Supplementary note: Sequence changes in a minibinder against the protein ApaG

The target is ApaG, a protein from Gammaproteobacteria, in a construct that may be a single domain of it. The surface addressed here poses a mixed chemical problem. Exposed strands offer backbone groups that want hydrogen-bonding partners, while nonpolar and aromatic side chains offer greasy contact area. Between them sit glutamates and arginines, which reward an opposite charge and penalize a like one. A small binder has to meet all three demands at once.

Target sequence: MDSADKVFVHVMPHYMAEESNADKNRYVFSYTVSITNETEQPVQLMSRHWIITNGETLATQEVRGDGVVGQQPIIQPGDSYTYTSGTVMEAPVGTMHGRYTMLDQDGEFFDVSIPVFTLAVTNSVH

Starting binder, 63 residues: QGRIYHFEVAPGDLSPEDFLLLIRAFLRVIDAESKEERKRILAEFFEENPDLKKYGYPFEHVL

Here is the predicted structure of the unmutated complex.
Amino acid sequence: MDSADKVFVHVMPHYMAEESNADKNRYVFSYTVSITNETEQPVQLMSRHWIITNGETLATQEVRGDGVVGQQPIIQPGDSYTYTSGTVMEAPVGTMHGRYTMLDQDGEFFDVSIPVFTLAVTNSVH
Amino acid sequence: QGRIYHFEVAPGDLSPEDFLLLIRAFLRVIDAESKEERKRILAEFFEENPDLKKYGYPFEHVL
């Protein structure tokens, strides 16, 4: 049984209408990530890789780095790690997906997929 | 055209109000016309909000 099958990633995106400005082609999104460790060992988030796609141009941008904002949290068995981040995009729609590279207690690296989600302007145009 | 600016803030215990302050500061920084103005805006922001200095790391790539 693969450790990656027992580490779960959930993402909740949110359009930030008051911080956005369509006249400047500026669309601000936040997203809250929850990483749940259902393995029997501590796992450490070592690095992240995001792929961000502008839905109008289909241009992509990749973001890579150690941990989350320079931190490499250790997630105990049964626990979750949650954080919120943002993306400023010059389109009203796009997608994000990627992966986390984790390290288990035996010193083995494994990847956990971040499922694709949509960043989209909703009916909050006020 | 079509640019994407990515901004990450951890840990996940940041209040919604403080997250808004950070995002608004980030927007002011990317709108600035010079590197000197970006540095000034950010320095002023953290002077006014010293408890948020630990989140300065995400701004380094736009300075």

Both the structures and the binding outcomes below are computed, not measured, and none should be taken as an experimental finding. Whether any of these designs binds in reality is unknown. Each mutant is compared with the baseline, meaning the best-ranked design up to that point.

In the starting model, binder residues 4 to 7 form a strand that pairs with the target's backbone at Gly86 and Val88. Binder Ile4 lies against target Ile52, Gln61 and Met89, and binder Glu8 forms a salt bridge with target Arg48. The binder's first helix places Phe19, Leu20, Arg24 and Leu27 over the target, with Arg24 bridging to target Glu19. Binder Tyr57, in the third helix, rests on target Val69.

The first mutant combines L20Y and I30V, both in the first helix. Leu20 lies against target Glu19, and Ile30 makes only slight contact with target Val88. Engagement of the target by the L20Y/I30V variant is predicted to wane, and the baseline stays as it was. The model gives no reliable placement for either new side chain, so the contacts offer no explanation, and the two changes cannot be told apart.

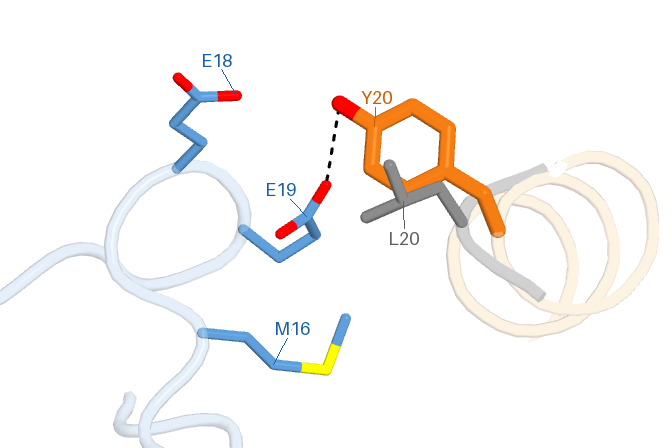
Close-up of L20Y, with the old side chain gray, the new one orange, and target residues Met16, Glu18 and Glu19 blue. Throughout, dashed lines are the polar contacts of just the one model drawn; the discussion ignores those that don't recur across predictions.

The next mutant carries Y5H in the strand and F19Y in the first helix. Tyr5 pairs through its backbone with target Val88 and also rests on it, while Phe19 covers target Met16, Ser30, Thr84 and Ser85. Binding after Y5H and F19Y is predicted to be weaker, and neither change is kept. The new contacts cannot be read with confidence. Both replacements are more polar than the residues they replace, which may suit these partly nonpolar surroundings less well.

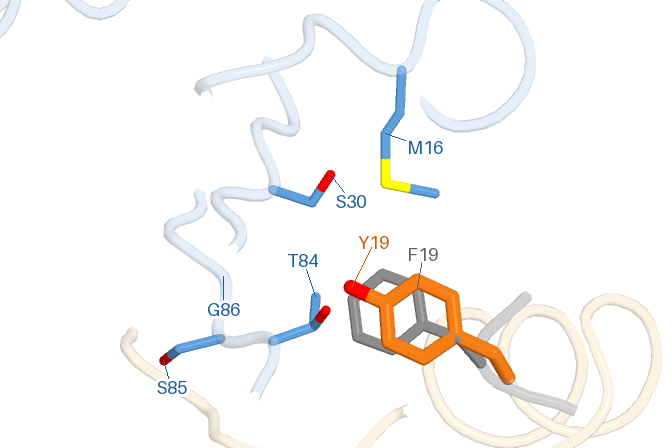
Close-up of F19Y, with target residues Met16, Ser30, Thr84, Ser85 and Gly86.

F7L and L27Y come together in the next mutant. Phe7 is a strand residue whose backbone bonds to target Ser85 and Gly86. Leu27, in the first helix, contacts target Glu19, Arg26, Val28 and Val88. With F7L and L27Y, the binder likely ranks far below the baseline, which is unchanged. No dependable pose shows where Leu7 or Tyr27 goes. Tyrosine is bulkier and more polar than leucine and may fit poorly beside the two target valines, but the loss could equally come from position 7.

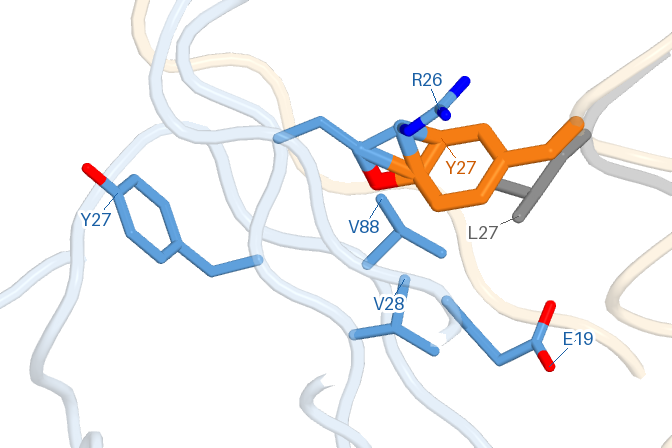
Close-up of L27Y, with target residues Glu19, Arg26, Tyr27, Val28 and Val88.

L27E is tested alone, replacing the same leucine and the same contacts with target Glu19, Arg26, Val28 and Val88. Within the binder, the L27E change is predicted to decrease its affinity for the target, and Leu27 remains. The position of Glu27 is not modelled reliably. A likely reason is that a charged side chain is a poor substitute for a nonpolar one next to target Val28 and Val88.

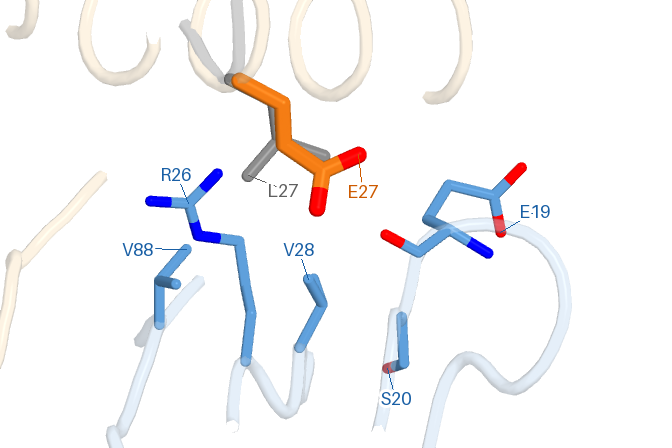
Close-up of L27E, with target residues Glu19, Ser20, Arg26, Val28 and Val88.

The next mutant pairs E8Y, in the loop after the strand, with Y57V in the third helix. Glu8 contacts target Arg48 and Ser85, forms a salt bridge with Arg48 and hydrogen-bonds to target Trp50. Tyr57 rests on target Val69. Affinity for the target after E8Y and Y57V is predicted to be about unchanged, and the baseline is retained. Tyr8 now lies against target Arg48, Val69, Tyr83 and Ser85, while Val57 only grazes Val69. Binder Ile4 also gains contact with target Thr53 and Asn54. The broader aromatic contact of Tyr8 may offset the lost salt bridge.

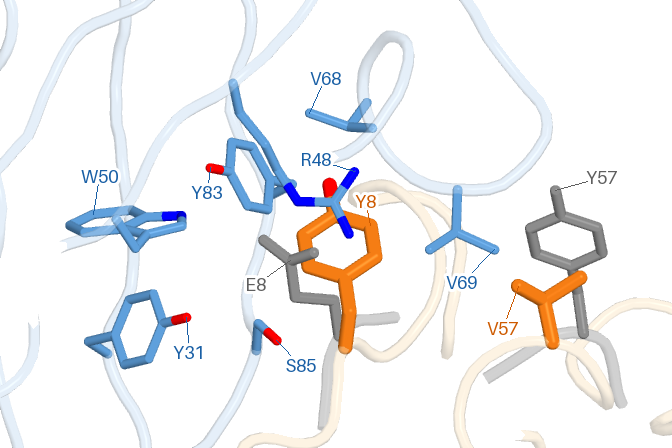
Close-up of E8Y and Y57V, with target residues Tyr31, Arg48, Trp50, Val68, Val69, Tyr83 and Ser85.

I23L is a single change in the first helix, where Ile23 makes slight contact with target Glu19 and Val28. Against the target, the I23L variant is predicted to perform better than the baseline, and it becomes the new baseline. Leu23 settles against target Met16 and Val28, and binder Phe7 gains contact with target Gly86. Leucine has the same size and polarity as isoleucine but a different branching, which apparently lets it make fuller nonpolar contact here.

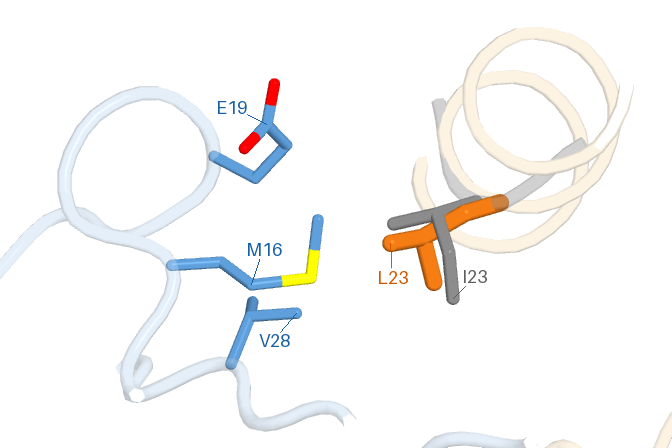
Close-up of I23L, with target residues Met16, Glu19 and Val28.

I4R and F7E both alter the strand. Ile4 lies against target Ile52, Gln61 and Met89, and Phe7 pairs with target Gly86 through its backbone while also touching it. Engagement of the target by the I4R/F7E variant is predicted to wane severely, and the baseline keeps Ile4 and Phe7. The model finds no trustworthy placement for either side chain. Arg4 would bring a charge to a largely nonpolar patch, a plausible cost, although F7E may account for some or all of the loss.

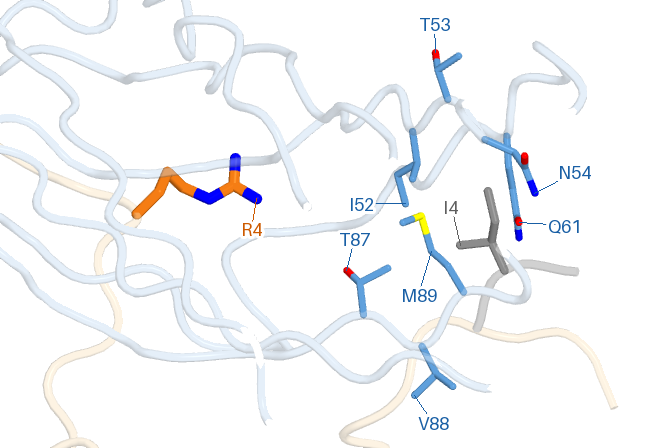
Close-up of I4R, with the variant laid onto the earlier design's pose and target residues Ile52, Thr53, Asn54, Gln61, Thr87, Val88 and Met89.

The next mutant joins Q1M, at the start of the chain, with L27M in the first helix. Gln1 has only slight contact with target Glu90, whereas Leu27 touches target Glu19, Arg26, Val28 and Val88. Binding after Q1M and L27M is predicted to be much weaker, so both are dropped. Met1 touches Glu90 as lightly as before. Met27 makes only faint contact with Glu19, Arg26 and Val28 and no longer reaches Val88. Binder Tyr57 gains a side-chain hydrogen bond to the backbone of target Val69, and binder His6 leaves target Trp50. The thinner contact at position 27 may contribute, but the pair leaves this unresolved.

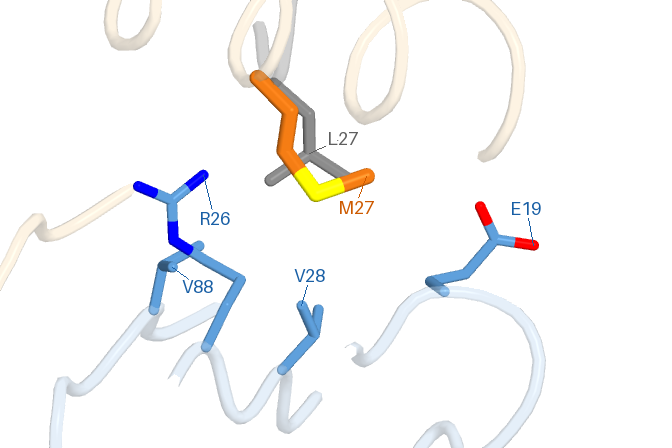
Close-up of L27M, with target residues Glu19, Arg26, Val28 and Val88.

V9I and L23F follow as a pair. Val9, in the loop after the strand, forms a backbone hydrogen bond to target Ser85, and Leu23 contacts target Met16 and Val28. With V9I and L23F, the binder likely ranks far below the baseline, which does not change. Ile9 keeps the bond to Ser85. Phe23 still touches Met16 and Val28 and adds target Gly86 and Val88, while binder His6 loses target Trp50 and binder Phe7 loses its packing on Gly86. More contact at position 23 therefore does not bring a better prediction. The larger ring may crowd its neighbors, though V9I is not ruled out as the cause.

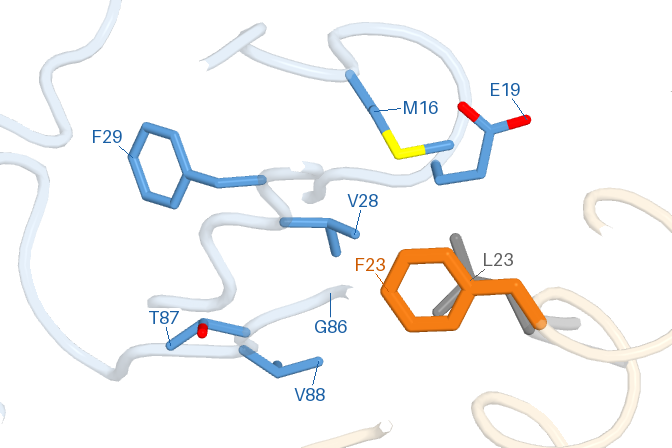
Close-up of L23F, with target residues Met16, Glu19, Val28, Phe29, Gly86, Thr87 and Val88.

F7W in the strand is combined with Y57F in the third helix. Phe7 pairs with and touches target Gly86, and Tyr57 rests on target Val69. Within the binder, the F7W and Y57F changes are together predicted to decrease its affinity for the target sharply, and neither is adopted. Trp7 keeps its contacts with Gly86 and adds a backbone hydrogen bond to target Ser85, but Phe57 has no lasting contact with the target. Elsewhere, binder Glu8 gains a backbone hydrogen bond to Ser85, Leu23 reaches target Glu19 and Ile30 reaches target Arg26, while binder Arg3 loses its salt bridge with target Glu90. These mixed shifts do not explain so large a drop.

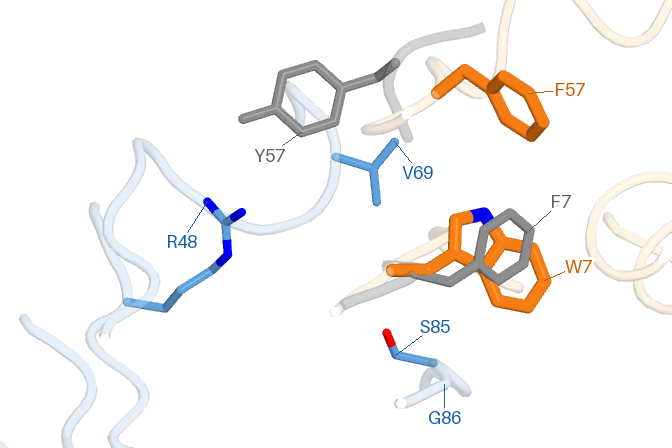
Close-up of F7W and Y57F, with target residues Arg48, Val69, Ser85 and Gly86.

V9P is made together with P58A. Val9 holds its backbone hydrogen bond to target Ser85, and Pro58, in the third helix, lightly touches target Val69. Affinity for the target after V9P and P58A is predicted to be improved, and both changes enter the baseline. Pro9 makes only light contact with target Thr84 and Ser85, and Ala58 makes none that lasts. Binder Pro11 now rests on target Gln71, but binder Arg3 loses its salt bridge with Glu90 and binder His6 loses its contacts with target Tyr31. On contacts alone a gain would not be expected. Proline's stiffness may help hold the loop, but this remains a guess.

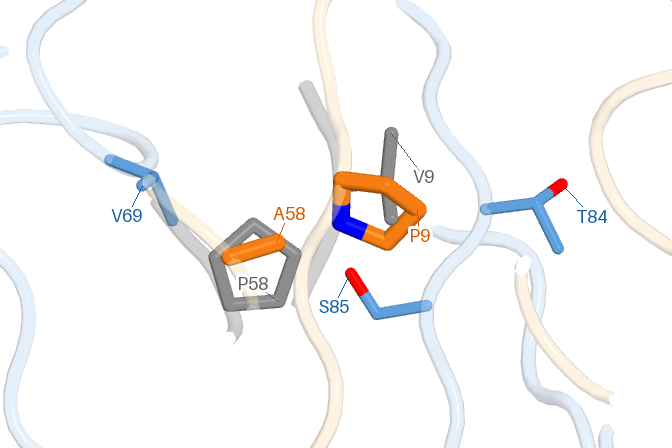
Close-up of V9P and P58A, with target residues Val69, Thr84 and Ser85.

P11A and G12S are neighboring changes in the same loop. Pro11 rests on target Gln71, while Gly12 slightly touches target Tyr81 and Thr82. Against the target, the P11A/G12S variant is predicted to perform better than the baseline, and both changes are carried forward. Ala11 has faint contact with target Gln71, Tyr81 and Tyr83, and Ser12 now lies against Tyr81. Binder Ala10 gains a backbone hydrogen bond to Tyr81, although binder Tyr5 loses its packing on target Val88. The new contacts around Tyr81 may account for the gain, without showing which change matters more.

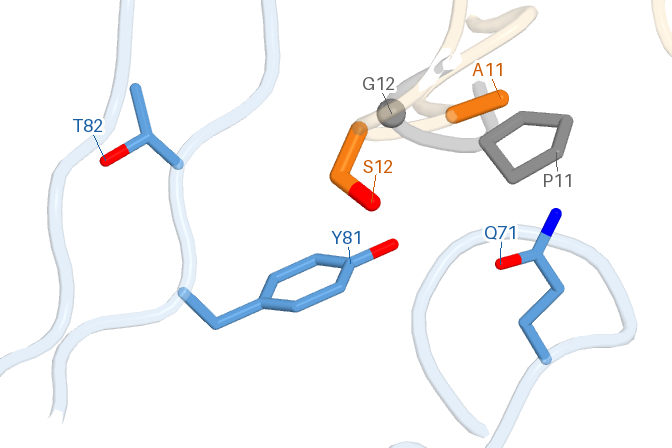
Close-up of P11A and G12S, with target residues Gln71, Tyr81 and Thr82.

A10P, in this loop, is joined by K35R in the second helix. Ala10 contacts target Val68 and Tyr83 and forms the backbone hydrogen bond to Tyr81, whereas Lys35 has no lasting contact with the target. Engagement of the target by the A10P/K35R variant is predicted to wane greatly, and the baseline stands. Pro10 merely brushes target Val69 and Gly70, the bond to Tyr81 is gone, and binder Pro9 moves onto target Thr84. Arg35 remains out of contact. The missing hydrogen bond is a likely reason.

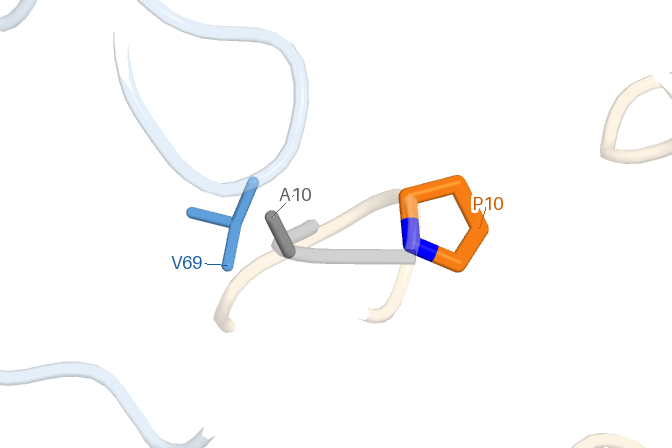
Close-up of A10P, with the old binder laid onto the new pose and target residue Val69.

A10P is then made without a partner, again replacing an alanine that touches target Val68 and Tyr83 and bonds to Tyr81. Binding after A10P alone is predicted to be much weaker, and Ala10 is kept. Pro10 makes slight contact with target Val69 and Gln71, and the backbone hydrogen bond to Tyr81 is again absent. The change is thus enough by itself to produce a large predicted loss, plausibly because proline limits backbone hydrogen bonding.

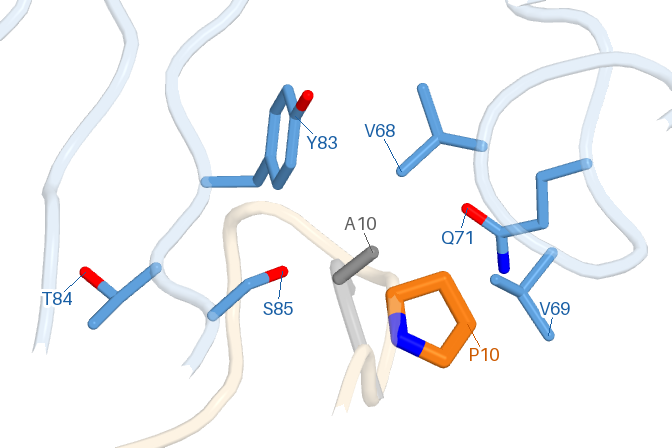
Close-up of A10P, with target residues Val68, Val69, Gln71, Tyr83, Thr84 and Ser85.

The next mutant combines A10G with L27M. Ala10 has the contacts just described, and Leu27 lies against target Glu19, Val28 and Val88. With A10G and L27M, the binder likely ranks alongside the baseline, which is left as it is. Gly10 keeps the backbone hydrogen bond to Tyr81 but not the side-chain contacts, and Met27 keeps only Val28. The surviving hydrogen bond may help preserve the predicted binding.

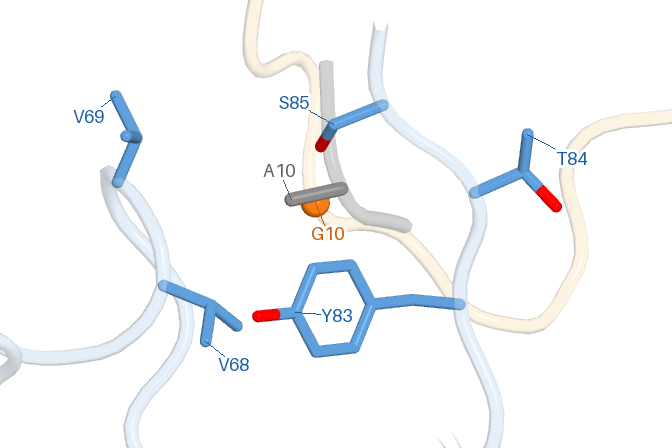
Close-up of A10G, with target residues Val68, Val69, Tyr83, Thr84 and Ser85.

G2V, near the start of the chain, is paired with I30R in the first helix. Gly2 forms backbone hydrogen bonds to target Asn54 and Glu90, and Ile30 lightly touches target Val88. Within the binder, the G2V and I30R changes are together predicted to decrease its affinity for the target strongly, and both are set aside. Neither new side chain has a dependable position. Valine's added bulk may disturb the backbone contacts at position 2, but I30R could be just as responsible.

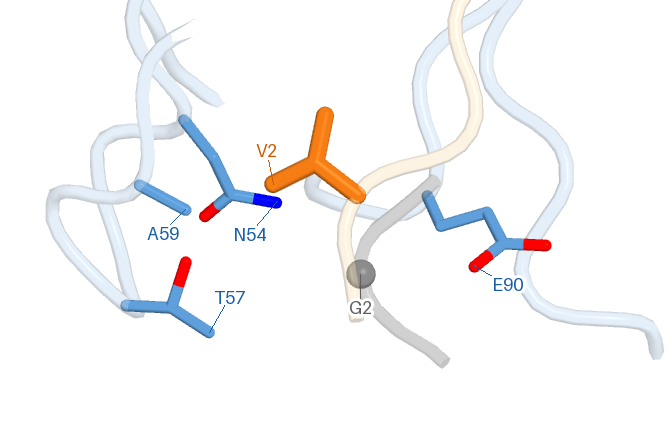
Close-up of G2V, with target residues Asn54, Thr57, Ala59 and Glu90.

H6Y in the strand accompanies F19S in the first helix. His6 rests on target Val63, and Phe19 covers target Ser30, Thr84 and Ser85. Affinity for the target after H6Y and F19S is predicted to be greatly reduced, and the baseline retains both original residues. Tyr6 still lies on Val63, but Ser19 has no steady contact. Binder Tyr5 gains target Val88 and binder Glu8 a hydrogen bond to target Tyr31, while binder Arg24 no longer packs on target Glu19. The loss of Phe19's large aromatic surface is a likely contributor, though the pair does not isolate it.

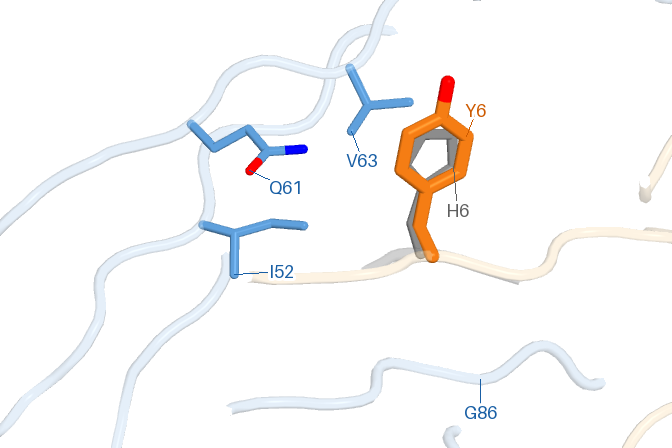
Close-up of H6Y, with target residues Ile52, Gln61, Val63 and Gly86.

F26W is a single change in the first helix, where Phe26 only skims target Val88. Against the target, the F26W variant is predicted to perform worse than the baseline, so Phe26 stays. Trp26 packs more fully on Val88, and binder Tyr5 and His6 gain contact with target Val88 and Ile52. In exchange, binder Leu27 loses Val88, and binder Glu8 loses its packing on target Arg48 and its hydrogen bond to Trp50. The larger tryptophan may displace Leu27 from their shared neighbor.

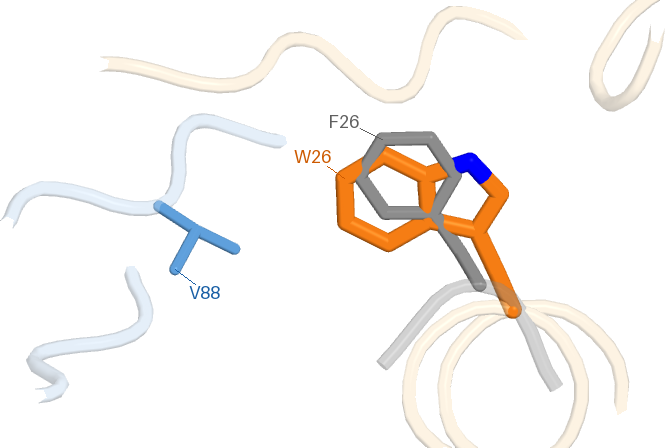
Close-up of F26W, with target residue Val88.

The best design overall is therefore the baseline that carries I23L, V9P, P58A, P11A and G12S. It is predicted to rank far better than the starting binder, and its modelled interface is a confident one.

Best design: QGRIYHFEPAASDLSPEDFLLLLRAFLRVIDAESKEERKRILAEFFEENPDLKKYGYAFEHVL

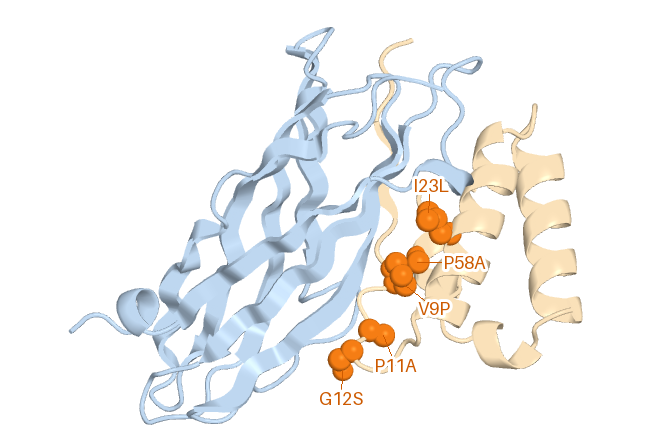
The whole complex, with the target pale blue, the binder pale orange, and the side chains that differ from the start shown as orange spheres.

Taken together, the predictions favor a binder that pairs its strand with the target's backbone and covers the nearby nonpolar surface with side chains of moderate size. In the strand, Ile4 supplies nonpolar contact to target Ile52 and Met89, and Phe7 sits where the backbones pair at Gly86. Every replacement tried at these two positions accompanies a large predicted loss, but always with a second change present. Gly2 appears to matter for its backbone bonds to target Asn54 and Glu90, with the same reservation.

On the first helix, position 23 favors leucine, the one preference there shown by a single change. Position 27 favors a nonpolar side chain: glutamate alone is predicted to weaken binding, whereas methionine accompanies a large loss in one pair and no clear change in another. Phe19 is best left as a large aromatic, and Phe26 should not grow to tryptophan. Arg24 and Asp31 complement target glutamates and Arg26 respectively, although neither is tested by replacement.

In the loop, position 10 needs a small residue that keeps the backbone hydrogen bond to target Tyr81. Alanine serves, glycine appears tolerable, and proline should be avoided. Proline at position 9 and the alanine and serine at positions 11 and 12 belong to favored combinations, but their separate contributions are unknown. Glu8 suits target Arg48, yet tyrosine may replace it without clear predicted cost. The broader caution is that added bulk or extra contacts do not by themselves improve the prediction. What this site seems to want is nonpolar side chains that fit beside its valines, and a backbone left free to pair.